Target, a DUF7691 family protein from Nocardia yamanashiensis (possibly one domain of it): MSYAVMPYAVDVNRIRAAVDAGTSFPDGYAFKDFCAAEGAMLANEGWWGMRSAYFDVVDAALSELGAGFKVSHLVFSGAPVSVPVEDFPVIGYVGNDRVGEYADALAALDLGGVDAGVRESITQLREWFEDCRARGTGWVSFYH

Starting design, a 112-residue nanobody: EVQLVESGGGLVQAGGSLRLSCVASGINSGLSWAAWYRQPPGNERDWVATIFGSDTFYADSVKGRFTVSRDNAKNTLYLQMNSLEPEDTATYYCWDAGRGIWGQGTLVTVSS

Co-folded model of the target and the binder:
């Protein structure tokens, strides 16, 4: 059984504004379709075909490096608006105003001693948050 | 109408244990995707632990000391807190991530 983290650069303020204007999401996949339509799917080279235990592997590396956050929290933190999810997809987000903090934290990491597979995963995180910062958007992910 | 009510907070000495409960009412499907957060006095709300299905994840500051669990028959989420430290002093909140609902919080004070 294989899963993927599917990341989007999307303006979280626009998501909230749509809900304020009457948009509702009957499930997580409807919300994912909205993020795909209103934002951009980010490149994903290293977050395919892994199981939930892999989040612990990346988190252990992030902890050792002093990153100050965990990928398991980011991915499992919930949606920025009300989205009922009884099963998959698991939703996580970082708001427009917080993306730069994660981009800075990731940029500061010295990955030289990190195992190659985990290094690729962390490098991908770094690229995602820098891309979101450059676009002026938030980051929204779907794990399923 | 869905409501989350935390309980089990209180005053405990450093090194002691507490078990927090979060009872969900107004639901039939349980708390399949839920979390505990805490807000220390004068600070921002911090993530503590998440449960999704059989998967659990913990903040570094609590890993090995805290255990999140769920009893679906009782629609209850638990947080077992062992080896408590003064830095664990906070209001603890239950979060239903699948529905976007917070509880009202329960205060834990750990004395030295």

The binding site took in helical residues of the target, including Phe55, His73 and Phe76, the strand residues Val90 and Ile91, and loop residues such as Lys70 and Val85 to Phe88. In the starting design, the binder's Trp33 (CDR1), Phe52 and Phe57 (both CDR2) surrounded target Phe76, while framework residues Tyr37, Trp47 and Asp60 lay around target Lys70 and His73. Numbering is sequential along each chain and follows no antibody scheme. All structures and binding outcomes here were computed by a model, not measured.

## Trial 1

Ser32Gly/Phe57Tyr came out far behind the starting design in the prediction. The model could not place the variant reliably. Binder Ser32, in CDR1, had only grazed target Glu86, whereas Phe57 had rested against target Phe55, Asp56, Ser72 and Phe76. An added hydroxyl may have fitted poorly there, or glycine may have loosened CDR1.

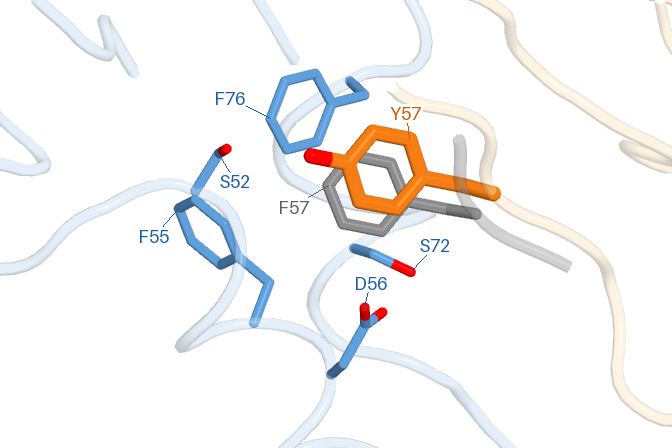
Phe57Tyr is shown beside target Phe55, Asp56, Ser72 and Phe76, with the old side chain in gray, the new one in orange and target residues in blue. Dashes in these pictures mark polar contacts in a single prediction; the description keeps to bonds found in a majority of the models.

## Trial 2

Trp33Thr/Ala97Leu underperformed the starting design by a wide margin in silico. No dependable binding mode emerged. Binder Trp33 had hydrogen-bonded to the backbone of target Phe76 and contacted Phe76, Gly78, Val85, Val90 and Ile91, a largely nonpolar surface that threonine is too small to cover. Ala97, in CDR3, had made no consistent contact, but a bulkier leucine there may also have contributed.

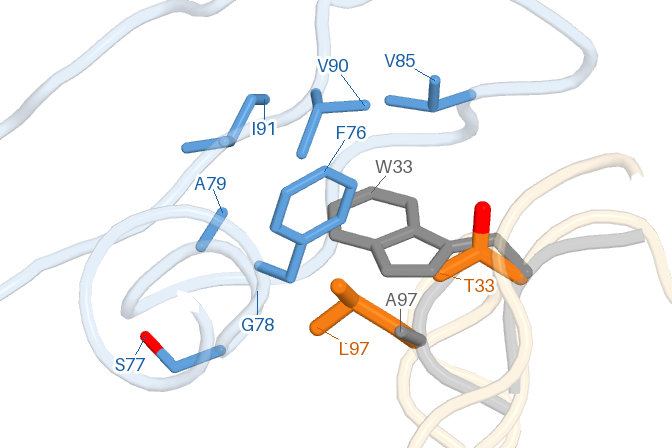
Trp33Thr/Ala97Leu is overlaid on the earlier design's pose, near target Phe76, Gly78, Val85, Val90 and Ile91.

## Trial 3

Ala59Gly was predicted to bind better than the starting design and became the running best. This CDR2 position only brushed target Lys70 before and after, so the contacts did not explain the gain.

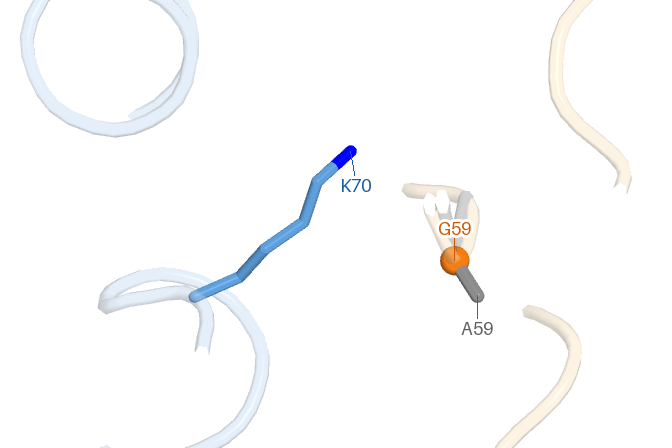
Ala59Gly is shown next to target Lys70.

## Trial 4

Trp33Pro was a far poorer predicted binder than the running best. This substitution alone left the complex without a reliable pose. Proline has neither the indole's broad face nor its NH donor, and it constrains the backbone, so the loss probably reflected missing contacts around target Phe76, perhaps with a distorted CDR1.

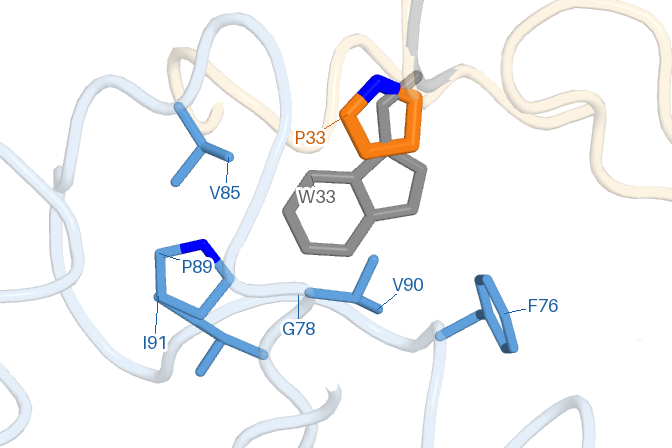
Trp33Pro is superimposed on the earlier design's pose, among target Phe76, Gly78, Val85, Val90 and Ile91.

## Trial 5

Gly59Ile came out about level in the prediction, and the running best kept its glycine. Isoleucine likewise made only slight contact with target Lys70, and the backbone hydrogen bond from binder Tyr58 to Lys70 disappeared. Tolerance of this branched residue suggested that small size was not a requirement at position 59.

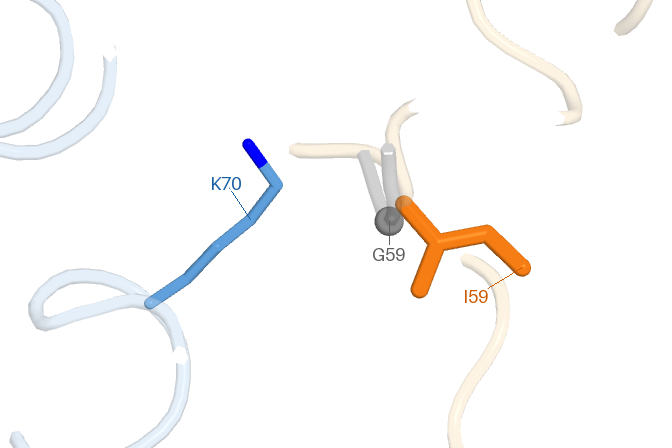
Gly59Ile is shown alongside target Lys70.

## Trial 6

Asp55His was inferior to the running best by the score. In CDR2, the binder's Asp55 had hydrogen-bonded to target Ser52, whereas histidine merely lay against it. Elsewhere, binder Tyr37 gained packing with target His73, and Trp95 gained a hydrogen bond to the backbone of target Ser77. These did not compensate, suggesting that a carboxylate was the better partner for the serine hydroxyl.

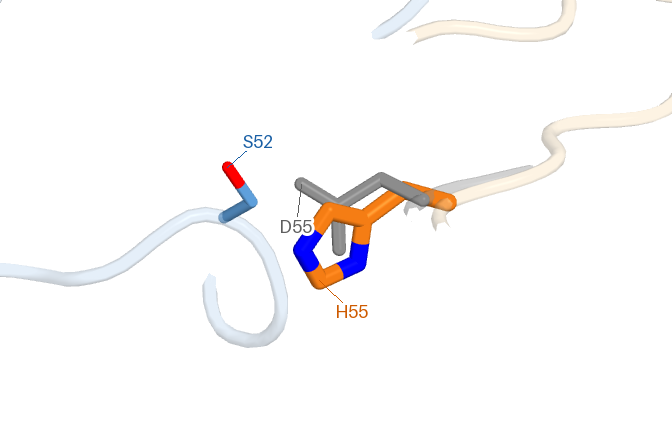
Asp55His is shown with target Ser52.

## Trial 7

With Thr50Asn/Phe57Leu, the design was predicted to bind much worse than the running best. Its position on the target became uncertain. Binder Thr50, in CDR2, had been in marginal contact with target Phe76, while Phe57 had met both Phe55 and Phe76 of the target. Leucine kept the hydrophobicity but not the flat ring, a plausible cause that could not be separated from the effect of asparagine.

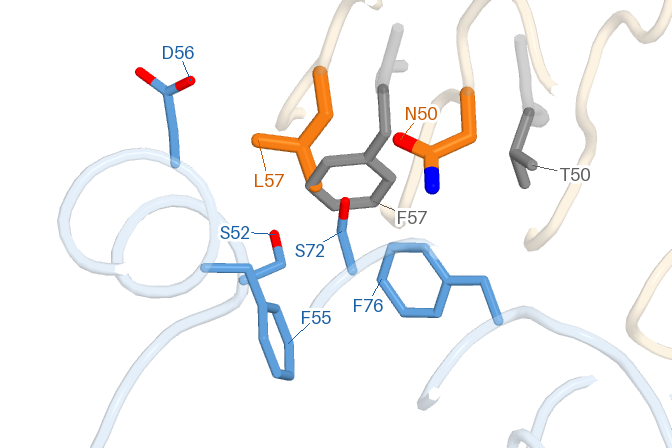
Thr50Asn/Phe57Leu is shown near target Phe55, Asp56, Ser72 and Phe76.

## Trial 8

Tyr58Leu/Gly59Glu underperformed the running best in silico. The backbone hydrogen bond from binder position 58 to target Lys70 gave way to a glancing contact, and Glu59 formed no salt bridge with that lysine despite its opposite charge. The same hydrogen bond had been lost without clear cost in trial 5, so its loss was probably not the whole explanation.

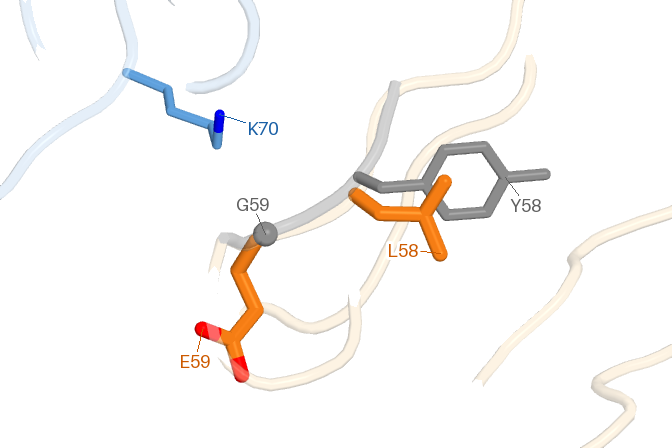
Tyr58Leu/Gly59Glu is shown beside target Lys70.

## Trial 9

Phe52Ile/Phe57Ile fell far behind the running best in the prediction. The model settled on no trustworthy complex. Binder Phe52 had contacted target Phe76, Asp87, Phe88 and Val90, and Phe57 had also leaned on Phe76. Two smaller, branched side chains probably could not reproduce the packing of these rings, although neither change was isolated.

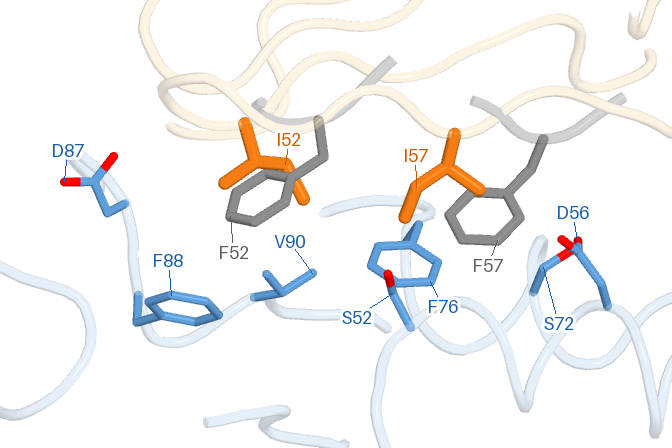
Phe52Ile/Phe57Ile is shown with target Ser72, Phe76, Asp87, Phe88 and Val90.

## Trial 10

Phe52Met was far inferior to the running best by the score. Again, the binder could not be placed with confidence. Methionine is nonpolar and close to phenylalanine in size, so the result suggested that the surface formed by target Phe76, Phe88 and Val90 favored a rigid aromatic ring over a flexible chain.

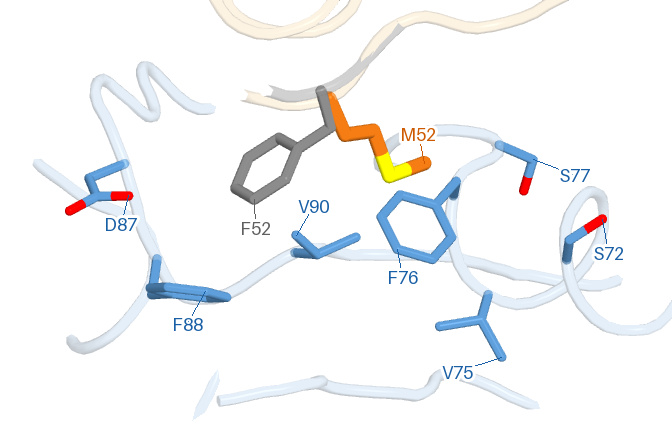
Phe52Met is laid over the earlier design's pose, near target Phe76, Asp87, Phe88 and Val90.

## Trial 11

Phe52Trp/Trp95Phe outperformed the running best in silico and replaced it, with Gly59 retained. Binder Trp52 kept the contacts with target Phe76, Phe88 and Val90, reached Tyr143 and hydrogen-bonded to the backbone of Asp87. Position 95, at the base of CDR3, only skimmed target Ser77 with either residue. The larger ring and its NH donor offered a plausible explanation, but the gain belonged to the pair.

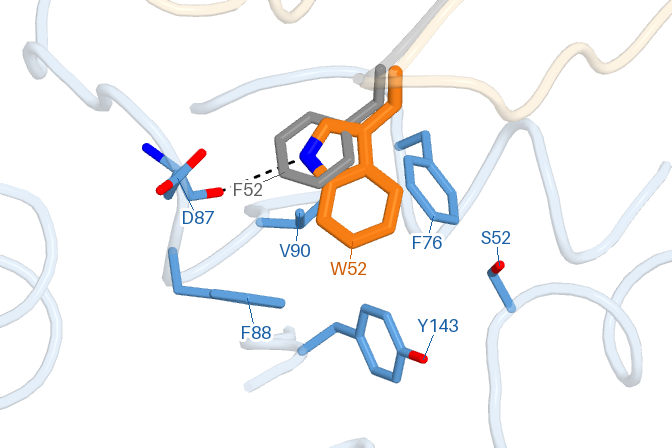
Phe52Trp is shown among target Phe76, Asp87, Phe88, Val90 and Tyr143.

## Trial 12

Trp33Val/Trp52Phe was a much poorer predicted binder than the new running best. It yielded no credible pose. Since earlier designs had accommodated Phe52, the likelier cause was valine at binder position 33, which could neither span the surface from target Phe76 to Ile91 nor donate a side-chain hydrogen bond.

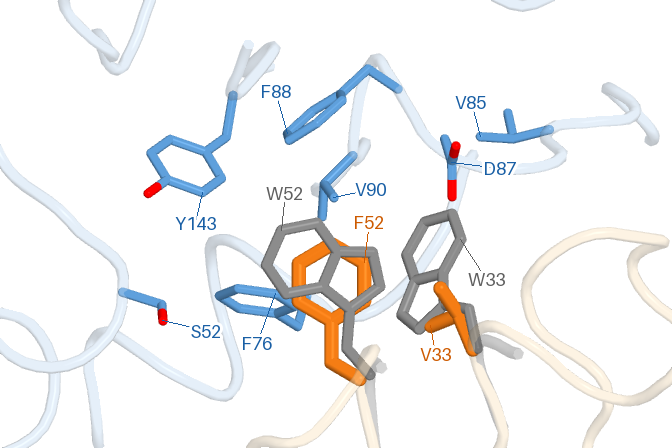
Trp33Val/Trp52Phe is overlaid on the earlier design's pose, near target Phe76, Val85, Phe88, Val90 and Tyr143.

## Trial 13

Ser32Lys/Trp52Phe was roughly tied with the running best by the score and was not carried forward. In the running best, binder Ser32 hydrogen-bonded to the backbone of target Glu86, which lysine only brushed. Phe52 contacted target Phe76, Asp87, Phe88 and Val90 but gave up Tyr143 and the hydrogen bond to Asp87. Either these extra interactions mattered little or lysine offset their loss, which cautioned against crediting Trp52 alone for trial 11.

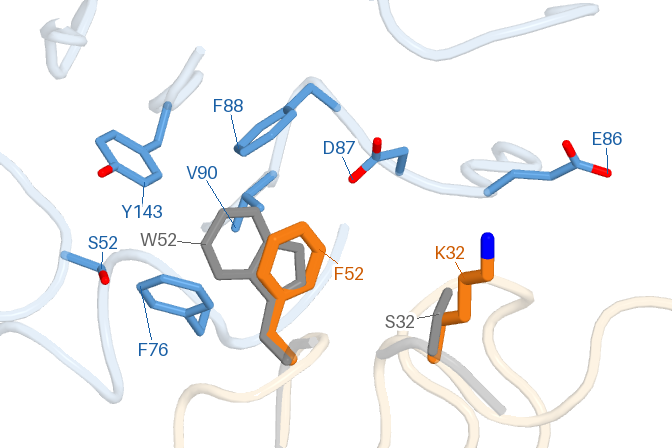
Ser32Lys/Trp52Phe is shown with target Phe76, Glu86, Asp87, Phe88, Val90 and Tyr143.

## Trial 14

Gly59Arg/Arg99Tyr was predicted to bind far worse than the running best. The model found no convincing arrangement of the two chains. Binder Gly59 and the CDR3 residue Arg99 had made only fringe contacts, with target Lys70 and Ser82 respectively, which did not account for so large a loss. Repulsion between Arg59 and Lys70 was one possibility, and an altered CDR3 conformation was another.

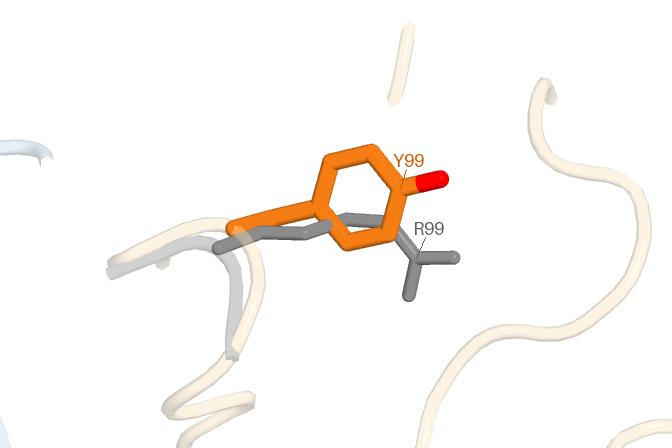
Arg99Tyr is superimposed on the earlier design's pose, with no target residue close enough to be drawn.

## Trial 15

Trp52Ile trailed the running best by a large margin in the prediction. No reliable pose remained. Isoleucine lacked the ring that had lain against target Phe76, Phe88, Val90 and Tyr143. Together with the methionine result and the tolerance of phenylalanine, this supported a preference for an aromatic residue at binder position 52.

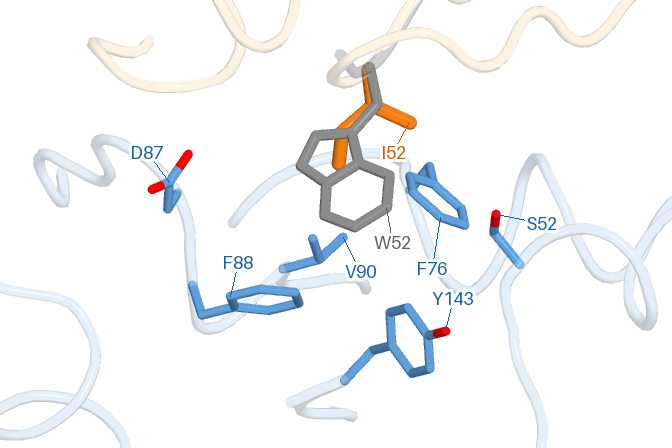
Trp52Ile is laid over the earlier design's pose, near target Phe76, Asp87, Phe88, Val90 and Tyr143.

## Final design and target preferences

The best design overall came from trial 11 and carried Phe52Trp/Ala59Gly/Trp95Phe. It was predicted to bind far better than the starting design, with a confidently modelled interface.

Final sequence: EVQLVESGGGLVQAGGSLRLSCVASGINSGLSWAAWYRQPPGNERDWVATIWGSDTFYGDSVKGRFTVSRDNAKNTLYLQMNSLEPEDTATYYCFDAGRGIWGQGTLVTVSS

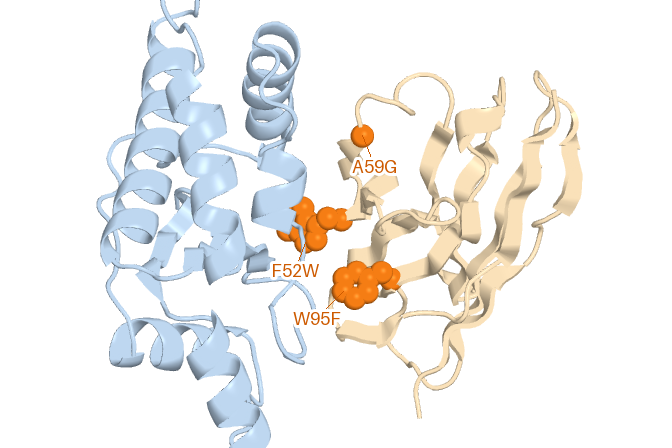
The whole final complex is shown with the target in pale blue, the binder in pale orange and the side chains that differ from the start as orange spheres.

The predictions favored three aromatic binder residues around target Phe76. Position 33 was best left as tryptophan, which combined broad nonpolar contact with a hydrogen bond to the target backbone. Position 52 accepted tryptophan or phenylalanine. Phenylalanine appeared preferable at 57, although it was only ever replaced alongside another substitution.

Around this core, the predictions favored aspartate over histidine at binder position 55, opposite target Ser52, and glycine or isoleucine at 59. The final model also retained hydrogen bonds from binder Tyr37 to target His73 and from Gly98 to target Val85, a salt bridge from Asp60 to target Lys70, and Trp47 against target Lys70 and His73, none of them tested by substitution. The predictions argued most strongly against replacing the rings at 33 and 52, and probably 57, with nonaromatic side chains, even hydrophobic ones.